Designing an antibody against a Domibacillus DUF2007 protein

The target is a DUF2007 domain-containing protein from Domibacillus, or possibly one domain of it: MSFESIKMLLEFMQHHRSTEIIYTFKNNNHPVAIVSLKNIGIIQIIFSQLPHEISYYHDADEAASVIDKLIN

The starting antibody Fv, with VH and VL each numbered sequentially: VH: EVQLVESGGNLVQPGGSLRLSCEVSGFTIDHHPLSWVRQAPGQGLEWLSIIVGEDLIFYAESVKDRFTISRPDSKNTLYLQMNSLRAEDTGTYFCARLGGPSALSMDVWGQGTTVTVSS VL: DIQMTQSPSSLSASVGDRVTITCQASQDIDDGLNWYQQKPGKAPKLLIYGASSLYTGVSSKFSGSGSGTHFTLTISSLQPEDIATYYCQQYFSAPFSFGGGTKVEIK

Backbone model:
Amino acid sequence: MSFESIKMLLEFMQHHRSTEIIYTFKNNNHPVAIVSLKNIGIIQIIFSQLPHEISYYHDADEAASVIDKLIN
Amino acid sequence: EVQLVESGGNLVQPGGSLRLSCEVSGFTIDHHPLSWVRQAPGQGLEWLSIIVGEDLIFYAESVKDRFTISRPDSKNTLYLQMNSLRAEDTGTYFCARLGGPSALSMDVWGQGTTVTVSS
Amino acid sequence: DIQMTQSPSSLSASVGDRVTITCQASQDIDDGLNWYQQKPGKAPKLLIYGASSLYTGVSSKFSGSGSGTHFTLTISSLQPEDIATYYCQQYFSAPFSFGGGTKVEIK
């Protein structure tokens, strides 16, 4: 999954916030991050590796860069 | 040039199955959401489904559990598997790309493929 | 699900007339609305996105306005090439429903 595809998916989620999308990114069929939106379009990333850290991003570019490093 | 070309429309009996294909060219398929829209003869447009990436998928209630949208990574093709077909599924089926700012609008459409469900 | 109600369902106007088509959403959709044109026997074409933004290559005779629940598409001077059915579509929340369409003809 390319950086551009990750960014496109995050931007889609940001523009459809009322749908309350929860998406799981995977590496080799193993979950690595769970992504969801907070009410004002803030991207929440929950990392699947213990201790399940949580990070918040306003910018889809920045969030996509973090996810890209996890899956590529 | 960006193009989408639908195929696989046919005459089929009620209860039958059909798979539609949408071949894409001129863009990277996994960089855009893709959608199916249908139009019954003489009627308006009905949104059916969207796929974002490979596995973020939404359906209209009228086709949920009967239709399956898919986009295999190894191909430049969008599919619509249609099972348990009914007379009301008769119409022209369009595939469309979501593009423009924030990928919100169906900016490129195929020409359509016609499905007829009749005894 | 969000219902989109277009009016009128059809209209007939003279060449050069200003034409206004309306679309109403069953709930607040902010500016999450597209307008499409479909000529007979053809696929739809995008005209307006985000309620009021003109899509690239589309004539400036088309304009869109509105937010929330009430939206309009205006054709500033109707010409024979504008004979088509016009559809609104909401993109606020899945399912991304279309309005019923407005068929535009010339007297």
């Amino acid at each position: 999954m390319s950086f551009e595809s990750i960014k496109m998916l995050l931007e889609f989620m940001q523009h459809h916030r009322s749908t309350e999308i929860i998406y799981t990114f995977k590496n080799n069929n193993h979950p690595v991050a769970i992504v969801s939106l907070k009410n004002i379009g803030i991207i929440q990333i929950i990392f699947s590796q213990l201790p399940h850290e949580i990070s918040y991003y306003h910018d889809a570019d920045e969030a996509a860069s973090v996810i890209d490093k996890l899956i590529n | 040039e960006v193009q989408l070309v639908e195929s696989g429309g046919n005459l089929v009996q009620p209860g039958g199955s059909l798979r539609l294909s949408c071949e894409v060219s001129g863009f990277t398929i996994d960089h855009h959401p893709l959608s199916w829209v249908r139009q019954a003869p003489g009627q308006g447009l009905e949104w059916l489904s969207i796929i974002v990436g490979e596995d973020l998928i939404f359906y209209a209630e009228s086709v949920k559990d009967r239709f399956t949208i898919s986009r295999p990574d190894s191909k430049n093709t969008l599919y619509l598997q249609m099972n348990s077909l009914r007379a009301e599924d008769t119409g022209t089926y369009f595939c469309a790309r979501l593009g423009g700012p924030s990928a919100l609008s169906m900016d490129v459409w195929g020409q359509g493929t016609t499905v007829t469900v009749s005894s | 699900d969000i219902q989109m109600t277009q009016s009128p369902s059809s209209l007939s106007a003279s060449v050069g007339d200003r034409v206004t088509i309306t679309c109403q959403a069953s709930q607040d959709i902010d500016d999450g609305l597209n307008w499409y044109q479909q000529k007979p026997g053809k696929a739809p074409k995008l005209l307006i996105y985000g309620a009021s933004s003109l899509y690239t290559g589309v004539s400036s005779k088309f304009s869109g306005s509105g937010s929330g629940t009430h939206f309009t598409l205006t054709i500033s001077s109707l010409q024979p090439e504008d004979i088509a059915t016009y559809y609104c579509q909401q993109y606020f929340s899945a399912p991304f429903s279309f309005g019923g369409g407005t068929k535009v003809e010339i007297k």

All structures and binding effects described here come from computer prediction, not laboratory measurement.

1. What happens with VH Gly53→Leu in CDR-H2 and VL Phe92→Tyr in CDR-L3? The pair is predicted to improve binding and becomes the working design. Glycine only grazed target Met8, whereas leucine packs against Met1, Leu9 and Tyr23, plausibly burying hydrophobic surface. VL Tyr92 loses a backbone hydrogen bond to target Ser18 but lies against both Arg17 and Ser18, while VL Asp30 gains a salt bridge to that arginine. Neither mutation can be credited separately.

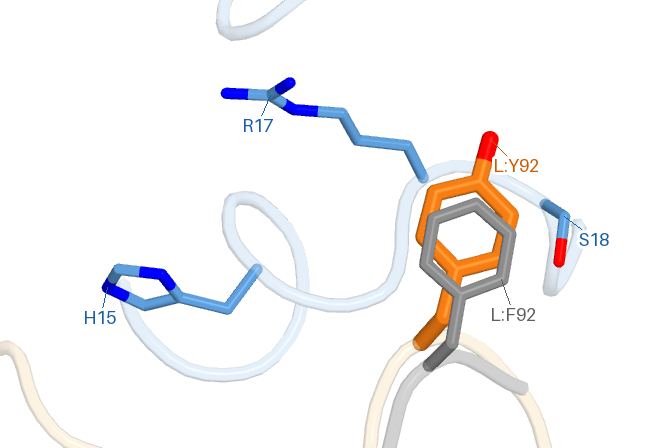
VL Phe92→Tyr, with the old side chain gray, the new one orange, and target His15, Arg17 and Ser18 blue. Only one of the repeated predictions is pictured each time, with dashes for its possible hydrogen bonds; only those that persist from model to model count as bonds in the text.

2. How do VH Ser102→Gly in CDR-H3 and VL Asp30→Glu in CDR-L1 fare? Predicted binding is about the same, so neither is kept. Glycine gives up serine's backbone hydrogen bond to target His15, while glutamate preserves the salt bridge to target Arg17. Either acid seems to suit that positive charge.

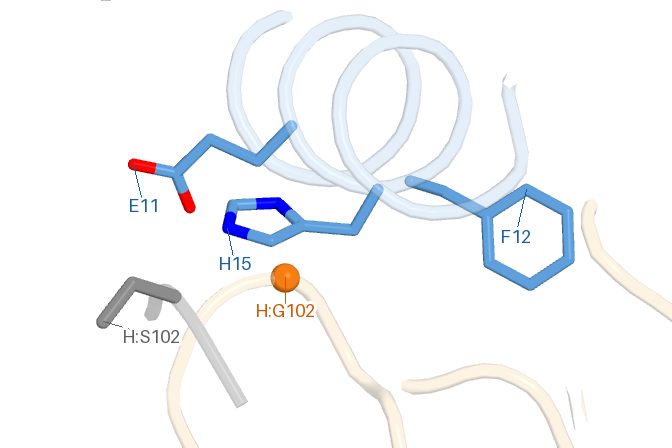
VH Ser102→Gly near target Glu11, Phe12 and His15.

3. What about VH Asp30→Phe and VH Pro33→Met, both in CDR-H1? Predicted binding is far weaker, and both are discarded. Phenylalanine retains the backbone hydrogen bond to target Ser5, and methionine extends proline's packing from target Met8 to Phe12, although VH Val52 loses Met8. Losing proline's rigidity or exposing a greasy ring could be costly, but the contacts do not settle the cause.

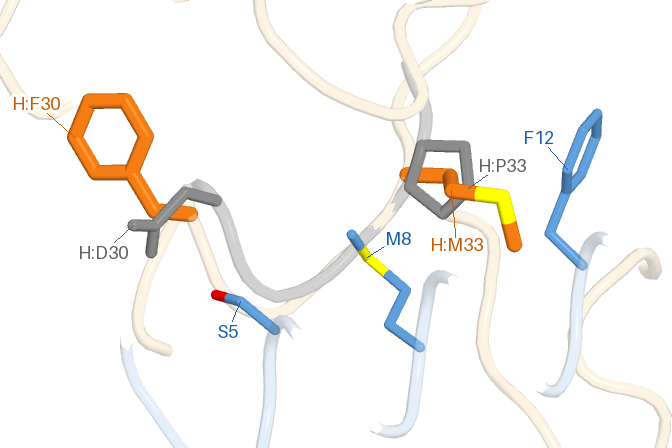
VH Pro33→Met and VH Asp30→Phe with target Ser5, Met8 and Phe12.

4. Does adding a hydroxyl through VH Phe58→Tyr matter? Predicted binding hardly moves, and phenylalanine stays. This CDR-H2 ring still packs on target Phe12 but no longer on Ile21, and the hydroxyl finds no hydrogen-bond partner on the target.

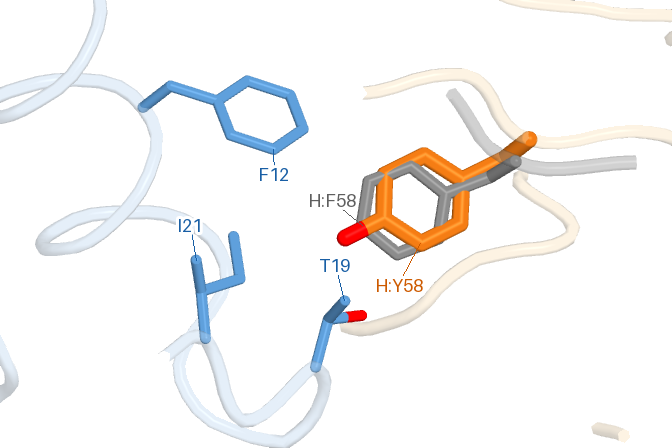
VH Phe58→Tyr beside target Phe12, Thr19 and Ile21.

5. What does VL Ser93→Gln do in CDR-L3? It leaves predicted binding essentially unchanged and is not kept. Serine's hydrogen bond to target Ser18 gives way to packing by the longer glutamine, apparently an even trade.

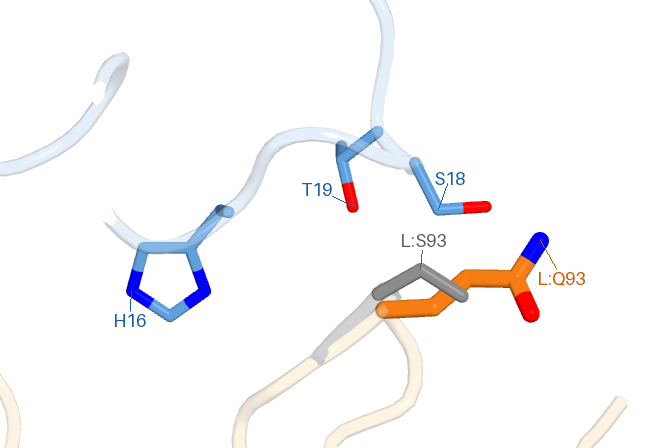
VL Ser93→Gln near target His16, Ser18 and Thr19.

6. How does a larger ring, VL Tyr91→Trp, compare? Predicted binding is similar, so tyrosine remains. Tyrosine skims target His15 and His16, and tryptophan skims only His15, so the added bulk finds little to pack against.

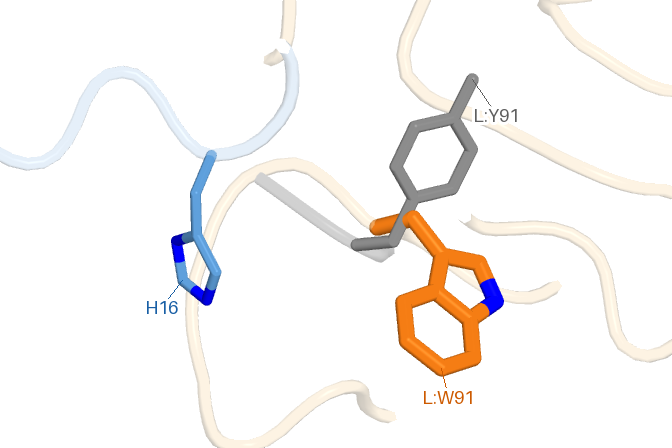
VL Tyr91→Trp with target His16.

7. What follows from pairing VH Ser102→Gly with VL Phe96→Tyr in CDR-L3? There is no clear change in predicted binding, and the working design stands. Tyrosine adds a hydrogen bond to target His16 but leaves Phe12, while glycine again loses the bond to target His15. A new salt bridge from VL Asp31 to target Arg17 brings no net advantage.

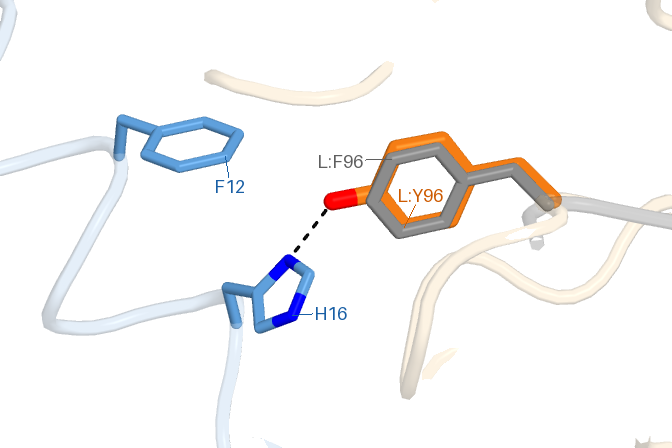
VL Phe96→Tyr beside target Phe12 and His16.

8. And if VH His32→Tyr in CDR-H1 accompanies VL Asp30→Glu? Predicted binding holds level, and neither is adopted. Tyrosine, like histidine, only brushes target Met8, and glutamate again pairs with target Arg17, so the interface chemistry changes little.

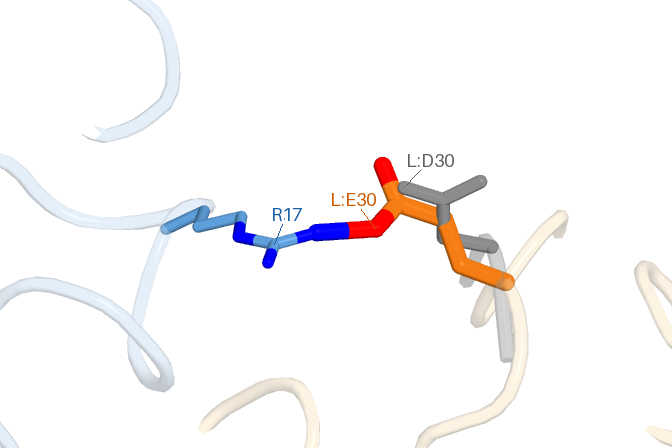
VL Asp30→Glu with target Arg17.

9. What is the effect of VL Tyr92→Val? Predicted binding is comparable, and tyrosine is retained. The ring's packing on target Arg17 and Ser18 is replaced by a hydrogen bond between the backbones of valine and Arg17, while VL Ser93 loses its bond to target Ser18. An aromatic side chain appears optional here.

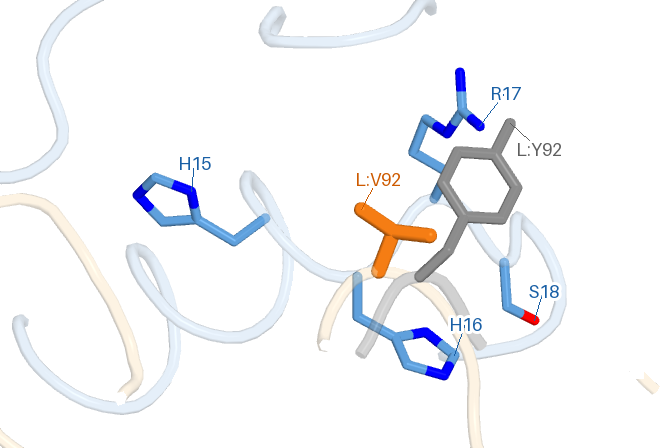
VL Tyr92→Val alongside target His15, His16, Arg17 and Ser18.

10. Where does VH Leu104→Thr in CDR-H3 lead? Predicted binding is much as before, so leucine stays. Leucine packs on target Phe12, His15 and His16, but the smaller, more polar threonine reaches only His15. New packing by VH Pro33 on target Phe12 and VH Ser102 on target His15 may compensate.

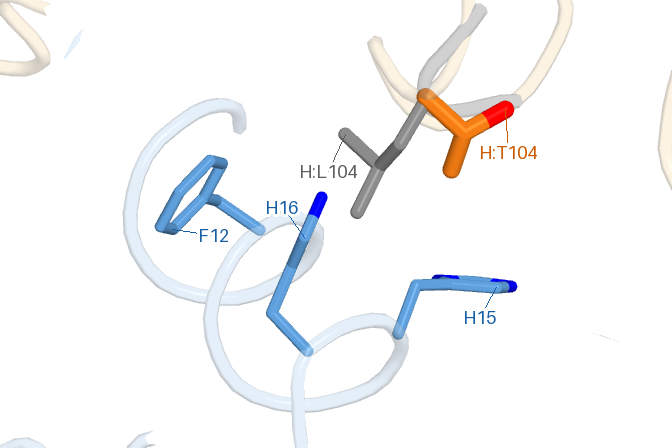
VH Leu104→Thr with target Phe12, His15 and His16.

11. How does CDR-H2 respond to VH Asp55→Met and VH Leu56→Trp? Together they are predicted to impair binding, and both are dropped. Leucine touched only target Ile21, whereas tryptophan also covers Leu9, Phe12, Met13 and Tyr23. Methionine packs on target Leu9 and Tyr23 but loses aspartate's hydrogen bond to the latter, and VH Leu53 loses target Met1 and Tyr23. These losses may outweigh the broader hydrophobic contact.

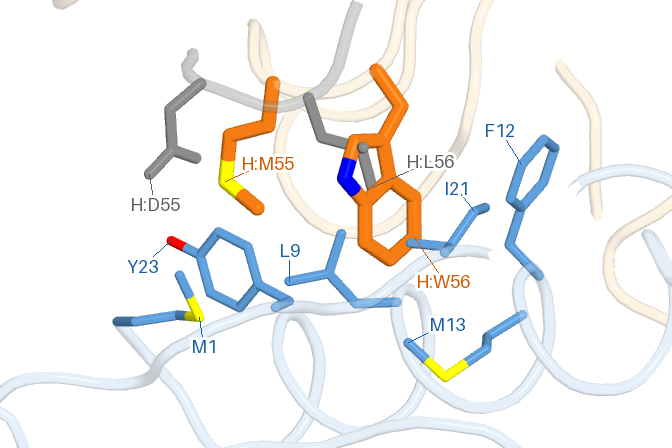
VH Leu56→Trp and VH Asp55→Met with target Met1, Leu9, Phe12, Met13, Ile21 and Tyr23.

12. What does VL Phe96→Tyr do alone? It makes no appreciable difference to predicted binding and is set aside. As in step 7, the ring gains a hydrogen bond to target His16 and loses contact with Phe12, changes that may cancel.

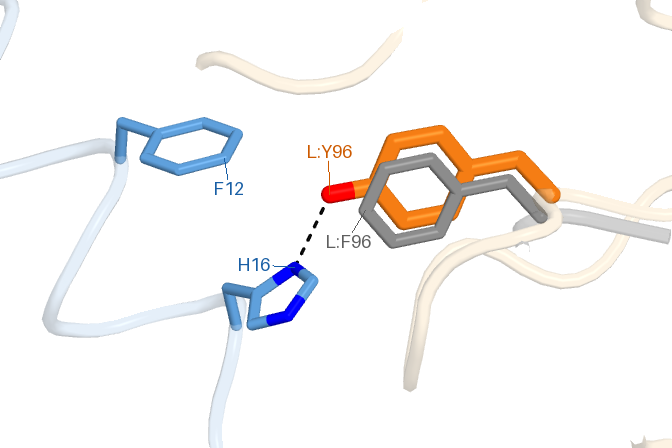
VL Phe96→Tyr with target Phe12 and His16.

13. What comes of VH Asp55→Tyr? Predicted binding is weaker, so aspartate stays. Aspartate both packs on target Tyr23 and hydrogen-bonds to it, while tyrosine makes no lasting target contact. A new backbone hydrogen bond from VH Glu54 to target Tyr23 does not make up the difference. Together with step 11, this suggests that a short hydrogen-bond acceptor suits the position.

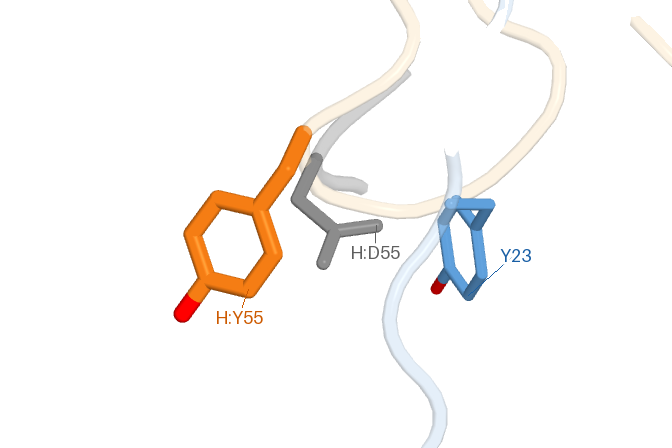
VH Asp55→Tyr near target Tyr23.

14. What happens when CDR-L3 takes VL Pro95→Tyr? The mutation is predicted to improve binding and joins the working design. Proline had no steady contact, and tyrosine only grazes target Thr19, so the benefit is probably indirect. Removing proline may let the loops settle differently: VL Tyr91 now packs on target His16, and VH Pro33 and VH Leu98 pack on target Phe12, though VH Leu104 loses it.

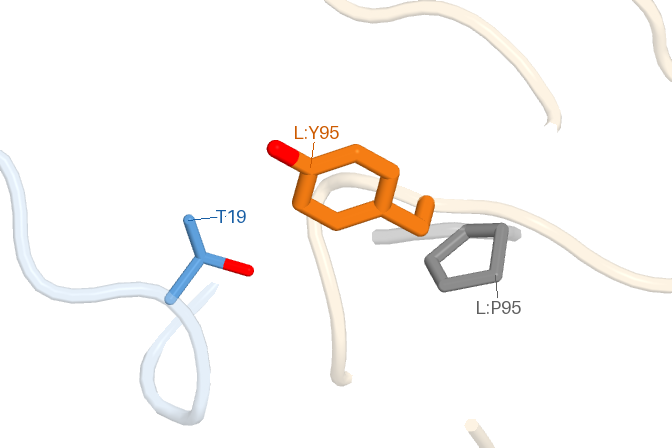
VL Pro95→Tyr near target Thr19.

15. How do VH His32→Tyr and VH Leu104→Thr fare together? Predicted binding is stronger, and both are carried forward. Their own contacts, slight with target Met8 and closer with His15 respectively, are unchanged. Nearby, VH Ala103 gains a backbone hydrogen bond to target His16 and VH Ser102 packs on target Glu11, while VH Leu98 leaves target Phe12, suggesting that CDR-H3 shifts. Neither mutation brought a gain in steps 8 and 10, so the effect may depend on their pairing or on VL Tyr95.

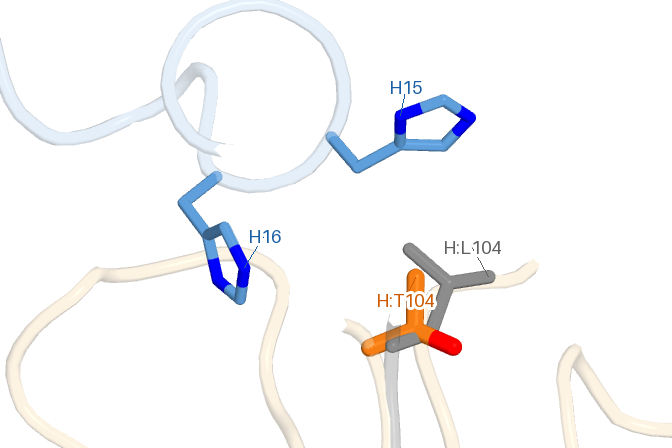
VH Leu104→Thr beside target His15 and His16.

16. What about VH Tyr32→Met with VH Val52→Asn in CDR-H2? Predicted binding is far weaker, and both are rejected. The model cannot place the antibody reliably, so the new contacts are unknown. Valine had packed on target Met8 and Phe12, where a polar asparagine would plausibly fit poorly, but the methionine may also contribute.

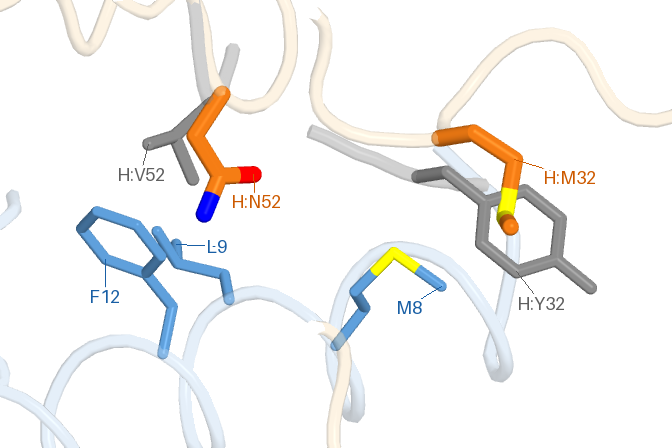
VH Val52→Asn and VH Tyr32→Met with target Met8, Leu9 and Phe12.

The best design overall comes from step 15 and carries VH His32→Tyr, VH Gly53→Leu, VH Leu104→Thr, VL Phe92→Tyr and VL Pro95→Tyr. Its predicted binding is far stronger than the starting antibody's, and its interface is modelled with confidence.

Its sequence is: VH: EVQLVESGGNLVQPGGSLRLSCEVSGFTIDHYPLSWVRQAPGQGLEWLSIIVLEDLIFYAESVKDRFTISRPDSKNTLYLQMNSLRAEDTGTYFCARLGGPSATSMDVWGQGTTVTVSS VL: DIQMTQSPSSLSASVGDRVTITCQASQDIDDGLNWYQQKPGKAPKLLIYGASSLYTGVSSKFSGSGSGTHFTLTISSLQPEDIATYYCQQYYSAYFSFGGGTKVEIK

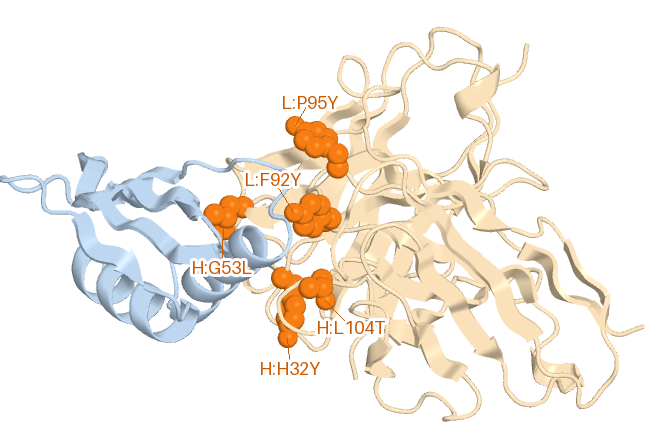
The final complex, with the target pale blue, the antibody pale orange, and side chains that differ from the start as orange spheres.

The predictions favor hydrophobic cover for the target's helical Met8 and Phe12, supplied by VH Pro33, Ile50, Val52 and Phe58. They favor leucine at VH 53 against target Met1, Leu9 and Tyr23, with aspartate at VH 55 hydrogen-bonding to that tyrosine. At the edge, VH Asp30 and His31 bond to target Ser5 and Ser2, respectively.

For the target stretch from His15 to Thr19, the predictions favor a more polar surface: small residues at VH 102 to 104, either acid at VL 30 for target Arg17, and backbone hydrogen bonds from VL 91 to 94, with tyrosine preferred to proline at VL 95. They disfavor replacing VH Asp55 with a large side chain and, less certainly because the mutations came in pairs, disturbing VH Asp30, Pro33, Val52 or Leu56 or putting methionine at VH 32. Extra bulk or an added hydrogen bond does not by itself ensure stronger predicted binding.